Substitutions in a minibinder against an Armadillo-type fold

The target is an Armadillo-type fold protein from the Terrabacteria group: MLMRYYLDENFQMEYPEKVMQICSEEYYVNMMRAWYFATALAKQYENILPFIEDKKLDVWTHNKTIQKAIESYRITPEQKMYLRTLKIK

The starting binder has 69 residues: SSSEQRELLKEILDILPEEAGDEDFIRFFLSDIADESGEEFSEEDFEFSESGRESARRFLEKIRRAIDR

In silico complex, binder last:
């Protein structure tokens, strides 16, 4: 079965939900999850934002996602400002 | 992690460079390489260079190995 994790016109909420459910203590696995969600925010902001607002990720991955999203050329300054407020101290 | 989670992660790793686009993907690497190495990199120096591509390739291989653990 071909699995498709497209973040464009073929996007489905099943994809981020599966990435969210991954449970790992491996640094690089969680870094990849953060890269995924930052990319998802850039491409599907309104669909992905609730994952961040509802704190669905562990603290490290949550904050890393926001860090990567702020680094993105595709996320607007207004969106970056809001995402900064969602960091977990 | 389960065999199913590892296959999911590998598939995502294969598509992320294309989904992020070159500029965002390079920025993500520069930030994380700097954190890991303690060295500073300019985006101008890293963009599309053979050294930058090799660094990104090594970083992706580290992620791939972590998925397989």
């Amino acid at each position: 079965m071909l699995m498709r994790y497209y973040l464009d016109e073929n996007f489905q909420m099943e994809y981020p939900e599966k990435v969210m459910q991954i449970c790992s203590e491996e640094y690089y696995v969680n870094m990849m999850r953060a890269w995924y969600f930052a990319t998802a925010l850039a491409k599907q902001y309104e669909n992905i934002l609730p994952f961040i607002e509802d704190k669905k990720l562990d603290v490290w991955t949550h904050n890393k996602t926001i860090q990567k999203a702020i680094e993105s050329y595709r996320i607007t300054p207004e969106q970056k400002m809001y995402l900064r407020t969602l960091k977990i101290k | 992690s389960s065999s199913e989670q590892r296959e999911l992660l590998k598939e995502i790793l294969d598509i992320l460079p294309e989904e992020a686009g070159d500029e965002d993907f390079i920025r993500f690497f520069l930030s994380d390489i700097a954190d890991e190495s303690g060295e500073e990199f300019s985006e101008e120096d890293f963009e599309f260079s053979e050294s930058g591509r090799e660094s990104a390739r090594r970083f992706l291989e580290k992620i791939r190995r972590a998925i397989d653990r």

Every structure and binding outcome here comes from a computed prediction, and none from a measurement.

1. We begin with L to I at position 8 and I to V at position 33. In the binder's first helix, L8 rests against target Y5, K18 and I22, while I33, in its second helix, has no steady partner on the target. The predicted grip of this candidate tightens, and it becomes the incumbent, the design we build on. I8 keeps the same neighbors and V33 gains none, so the contacts leave the improvement unexplained.

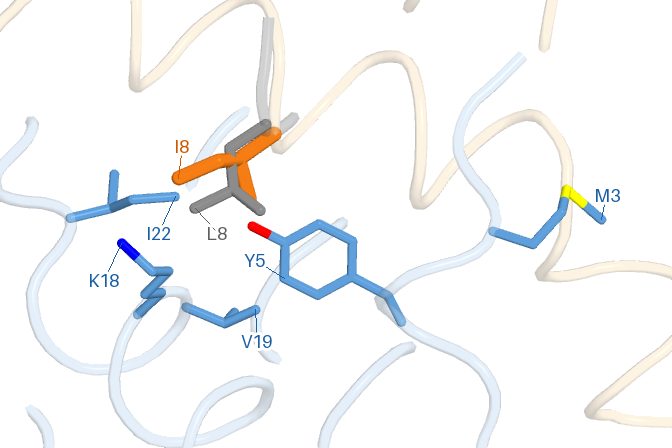
L to I at position 8, with the old side chain gray, the new one orange, and target residues including Y5, K18 and I22 blue. The close-ups each come from a single predicted structure, whose polar contacts are dashed; a bond that most other predictions lack is treated as absent in the text.

2. Next come L to F at position 13 and E to K at position 19. Binder L13 touches target M32, while E19 forms a salt bridge with target K43 and hydrogen bonds to L7 and R74. The modeled complex suggests looser binding than the incumbent's. F13 still meets M32, but K19 abandons the old partners and lies against the target's positively charged R4. Charge reversal is a plausible cause, though F13 may contribute.

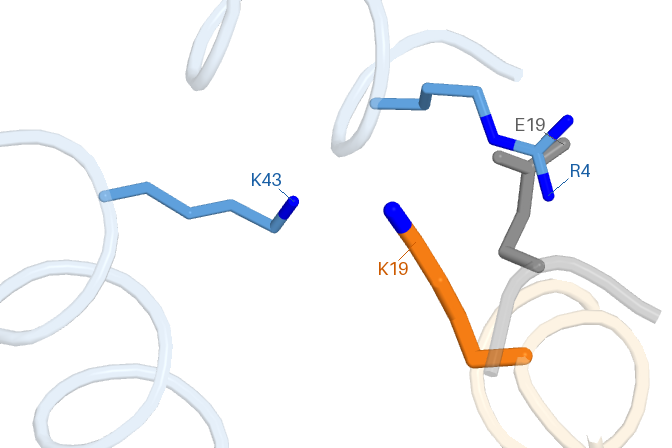
E to K at position 19 with target R4 and K43, the old binder laid onto the new pose.

3. Now take L to F at position 9, where the leucine nestles against target I22 and V29. Computed scoring places this candidate far below the incumbent. No reliable bound structure emerges, perhaps because a rigid aromatic ring cannot fit the space that leucine fills.

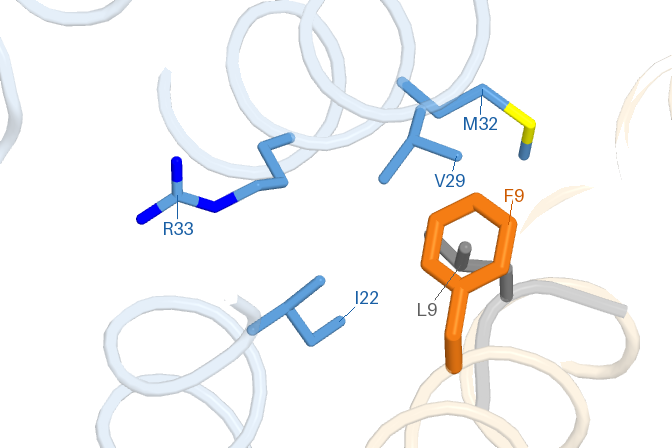
L to F at position 9, with target I22, V29, M32 and R33.

4. In the second helix we have R to K at position 27. The arginine lies against target Y73 and hydrogen bonds to it and to the backbone of E71. The predicted grip loosens. K27 finds no lasting partner, and binder I8, E11 and I15 lose touch with target Y5. Lysine probably cannot reproduce the reach and flat shape of arginine's tip.

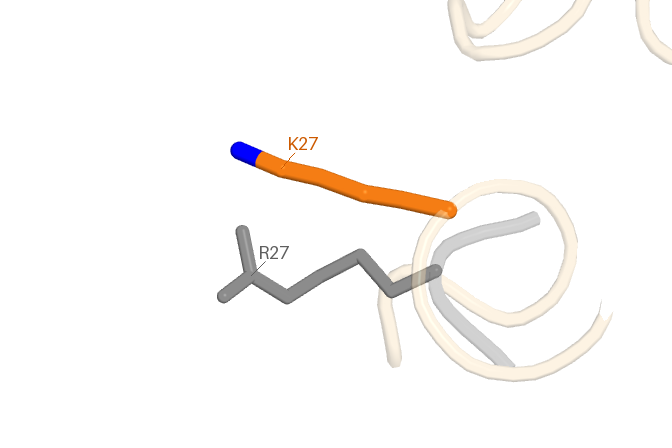
R to K at position 27, the old binder laid onto the new pose, with no target residue near enough to draw.

5. This candidate combines E to A at position 11 with G to D at position 52. Binder E11 pairs with target R4 and touches Y5, while G52, in the third helix, makes no regular contact. The modeled complex suggests tighter binding, and both substitutions carry forward. A11 keeps Y5 without the salt bridge, and binder E43 reaches target E71, while binder R27 lets go of Y73. Alanine may stabilize the first helix, but neither substitution can be credited alone.

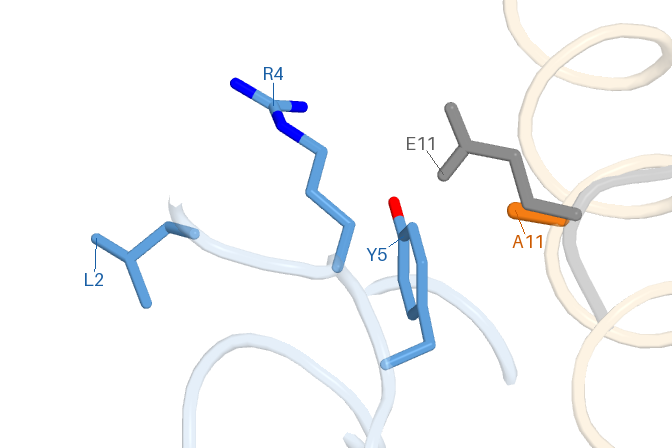
E to A at position 11, with target L2, R4 and Y5.

6. Consider E to L at position 19 with F to N at position 28. Binder E19 holds target K43 and the loop around L7, and F28 sits against target W35, A38 and K68. Computed scoring puts the pair far below the incumbent. The binder cannot be placed with confidence. Losing either a salt bridge or a large hydrophobic ring could be responsible.

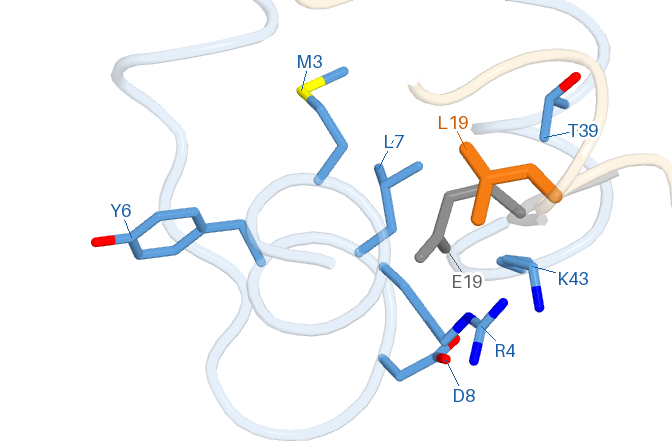
E to L at position 19, with target residues including Y6, L7, D8 and K43.

7. Here we have F to E at position 28 and E to M at position 43. The binder's F28 ring adjoins target W35, A38 and K68, and its loop residue E43 touches target E71. The predicted grip loosens sharply, leaving no trustworthy complex to inspect. Burying a charge beside W35 is probably costly, although M43 may share the blame.

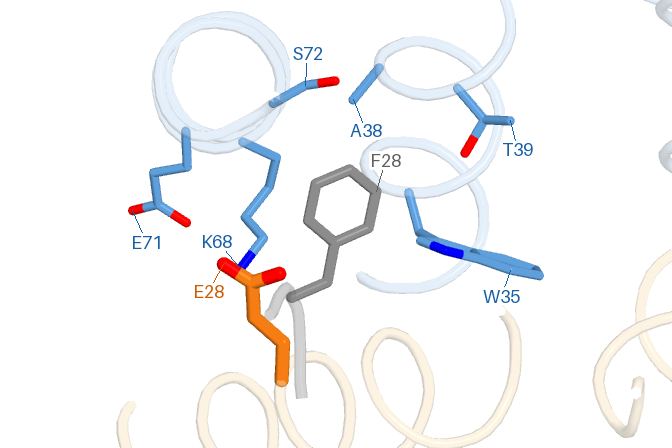
F to E at position 28, with target residues including W35, A38 and K68.

8. Now come D to Q at position 32 and F to V at position 59. Binder D32 forms salt bridges with target K64 and K68, hydrogen bonds to W35 and touches M31. From the third helix, F59 covers target Y28, M31 and W35. Modeling suggests far looser binding, with no dependable arrangement of the chains. Glutamine lacks the charge and valine much of the bulk, and either loss could matter.

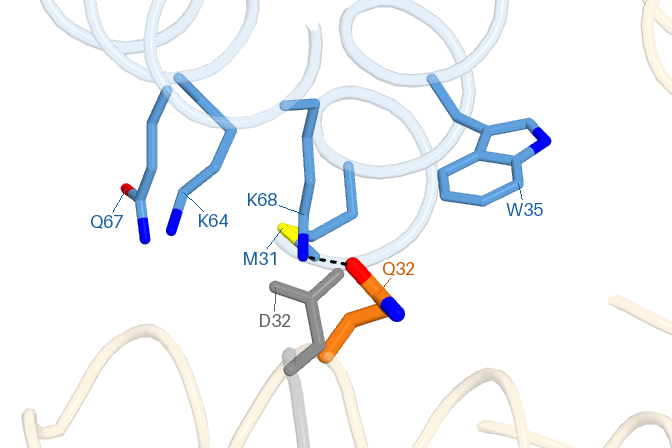
D to Q at position 32, with target residues including W35, K64 and K68.

9. The next substitution is A to L at position 20, where the alanine offers only a hydrogen bond from its backbone to target R74. Computed scoring places this candidate above the incumbent, which it replaces. L20 reaches target T39, and binder F28 adds a contact with target S72. The larger hydrophobic side chain probably fills space that alanine leaves empty.

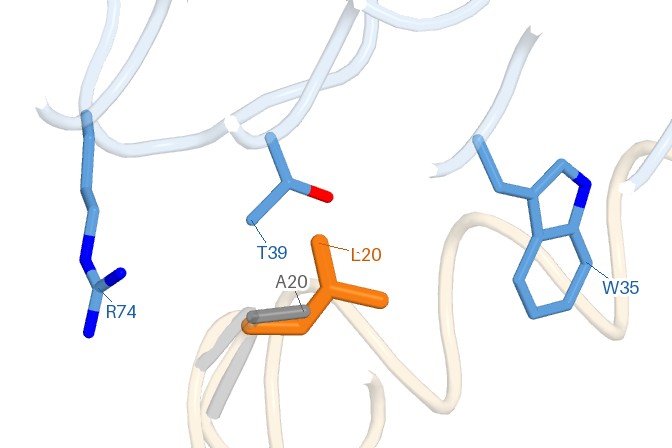
A to L at position 20, with target W35, T39 and R74.

10. Take D to A at position 32 on its own. The aspartate engages target K64, K68, W35 and M31. The predicted grip loosens greatly, and no convincing binding mode appears. Alanine's side chain can neither pair with lysine nor accept a hydrogen bond from tryptophan, so this aspartate looks like an anchor.

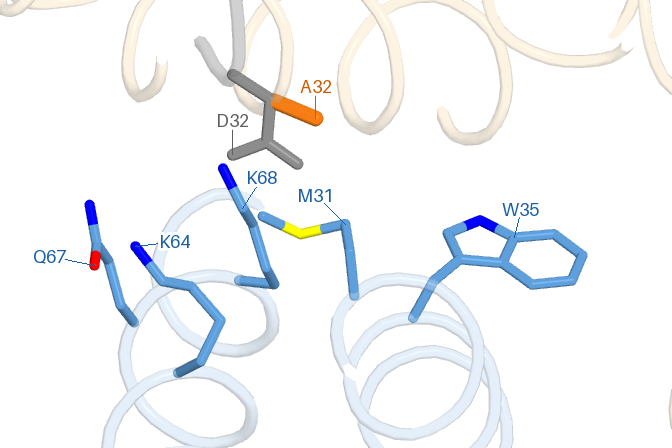
D to A at position 32, with target M31, W35, K64, Q67 and K68.

11. Near the start of the first helix we have Q to D at position 5 and R to K at position 6. Binder Q5 touches target I22, and R6 has no consistent partner. The modeled complex suggests tighter binding, making this the incumbent. D5 still touches I22 and K6 stays free, so the contacts offer no clear reason. An acid near a helix's amino end can stabilize it, which may help here.

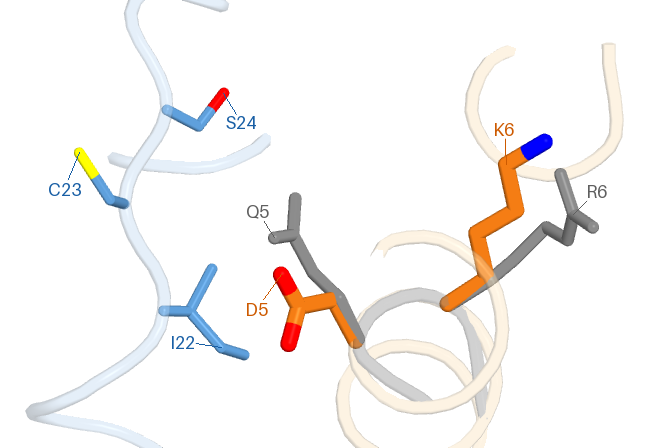
Q to D at position 5 and R to K at position 6, with target I22, C23 and S24.

12. This candidate has L to F at position 13 and F to M at position 28. Binder L13 meets target M32, while F28 is surrounded by target W35, A38, K68, E71 and S72. Computed scoring ranks it far below the incumbent. F13 keeps M32, but M28 retains only K68. Methionine seems a poor substitute for the broad ring, though F13, also present in candidate 2, may carry its own cost.

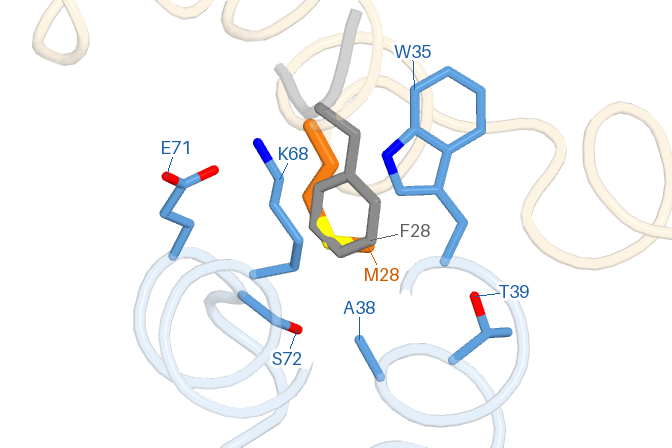
F to M at position 28, with target residues including W35, A38, K68 and S72.

13. Next are I to Q at position 15 and D to E at position 32. Binder I15 lies along target Y5 and Y6, and D32 links target W35, K64 and K68. The predicted grip is far looser. Q15 hydrogen bonds to the target backbone at M3 and Y5. E32 keeps the salt bridges but hydrogen bonds to target Y27 in place of W35. These new bonds apparently fail to repay what is lost.

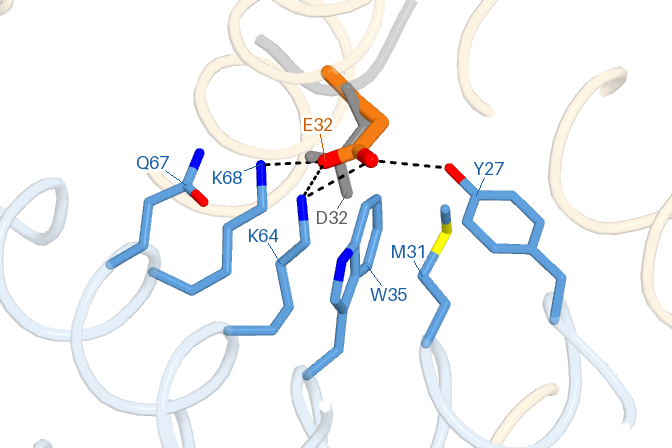
D to E at position 32, with target residues including Y27, W35, K64 and K68.

14. Now D to E at position 32 comes with E to W at position 43. Binder D32 holds the same tryptophan and lysines, while E43 has no steady target contact in this incumbent. The modeled complex suggests looser binding. W43 leans on target E71, and E32 keeps the salt bridges and touches W35 without hydrogen bonding to it. That missing bond may be the cost.

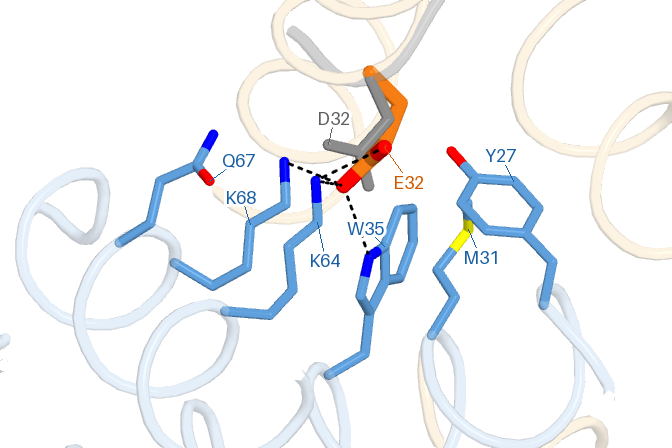
D to E at position 32, among target residues including M31, W35 and K68.

15. Here is D to E at position 32 alone, replacing the aspartate that binds target W35, K64 and K68. Computed scoring places it far below the incumbent. The salt bridges survive, but the hydrogen bond moves from W35 to target Y27. Charge appears insufficient, with the extra methylene probably misplacing the carboxylate. The milder loss in candidate 14 suggests that W43 partly compensates there.

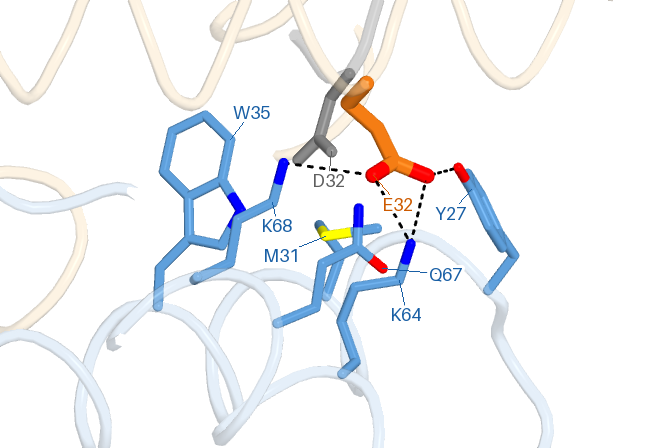
D to E at position 32, beside target residues including Y27, M31 and W35.

16. We then have D to E at position 32 with F to V at position 48. Binder D32 has its familiar partners, target W35, K64 and K68, and the loop residue F48 has no stable target contact. The predicted grip loosens greatly. E32 again turns to target Y27, and V48 stays off the interface. The glutamate could account for this result by itself.

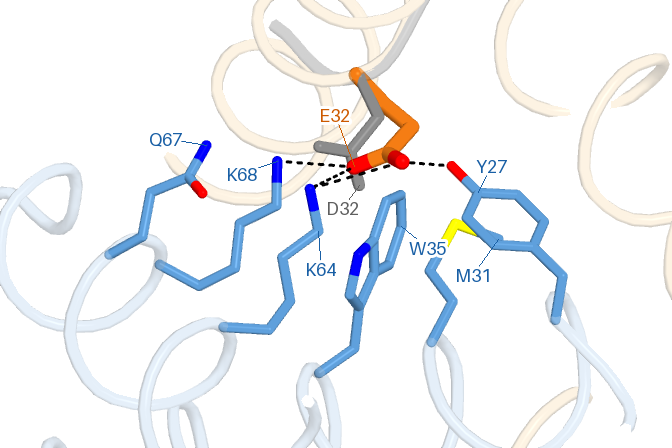
D to E at position 32, with target residues including Y27, K64 and Q67.

17. Back in the first helix, consider I to A at position 12 and I to Q at position 15. Binder I12 fits among target Y5, V19, M32 and Y36, and I15 covers target Y5 and Y6. Modeling suggests far looser binding and yields no credible complex. Together, the substitutions probably strip too much hydrophobic surface from this helix.

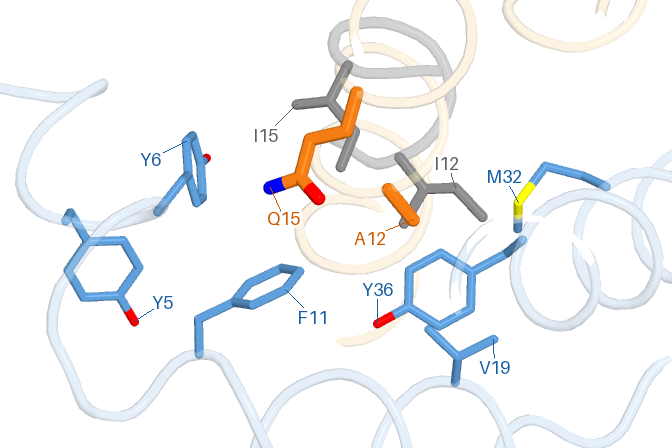
I to A at position 12 and I to Q at position 15, with target residues including Y5, Y6, V19 and Y36.

18. This candidate joins F to M at position 28 with D to E at position 32. Both original residues engage target W35 and K68, with F28 also reaching A38, E71 and S72, and D32 reaching M31 and K64. Computed scoring puts it far below the incumbent. M28 loses A38, E71 and S72, while E32 hydrogen bonds to target Y27 instead of W35. The fit around W35 probably suffers, although E32 alone already brings a large predicted loss.

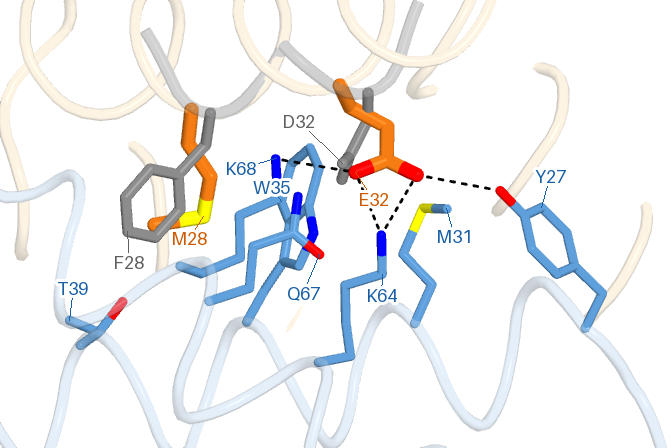
F to M at position 28 and D to E at position 32, with target residues including Y27, W35, K64 and K68.

The best design overall is candidate 11, predicted to bind far better than the start. It carries the new residues D5, K6, I8, A11, L20, V33 and D52.

Its sequence is: SSSEDKEILKAILDILPEELGDEDFIRFFLSDVADESGEEFSEEDFEFSESDRESARRFLEKIRRAIDR

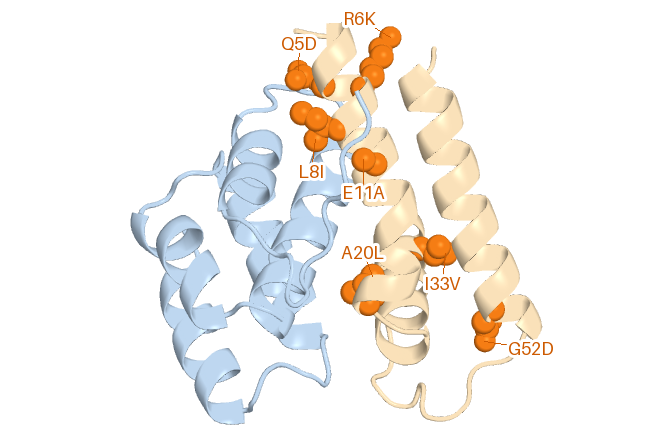
The whole final complex, with the target pale blue, the binder pale orange, and side chains that differ from the start as orange spheres.

So what does this target want? The predictions favor an aliphatic face on the binder's first helix: I8, L9, I12 and I15 against the target surface formed by Y5, V19, I22, V29 and M32, with L20 reaching target T39. They favor phenylalanine at binder position 28 beside target W35, and specifically aspartate at position 32, where it joins W35, K64 and K68. They also support keeping binder R27 near target E71 and, on evidence from paired substitutions only, E19 opposite target K43 and F59 over target Y28, M31 and W35.

They disfavor phenylalanine at binder position 9, lysine at 27, and alanine or even glutamate at 32. Less directly, they warn against giving up the ring at 28, the acid at 19 or the hydrophobic bulk at 12 and 15. The predicted gains all come from changes around these anchors that leave the anchors themselves in place.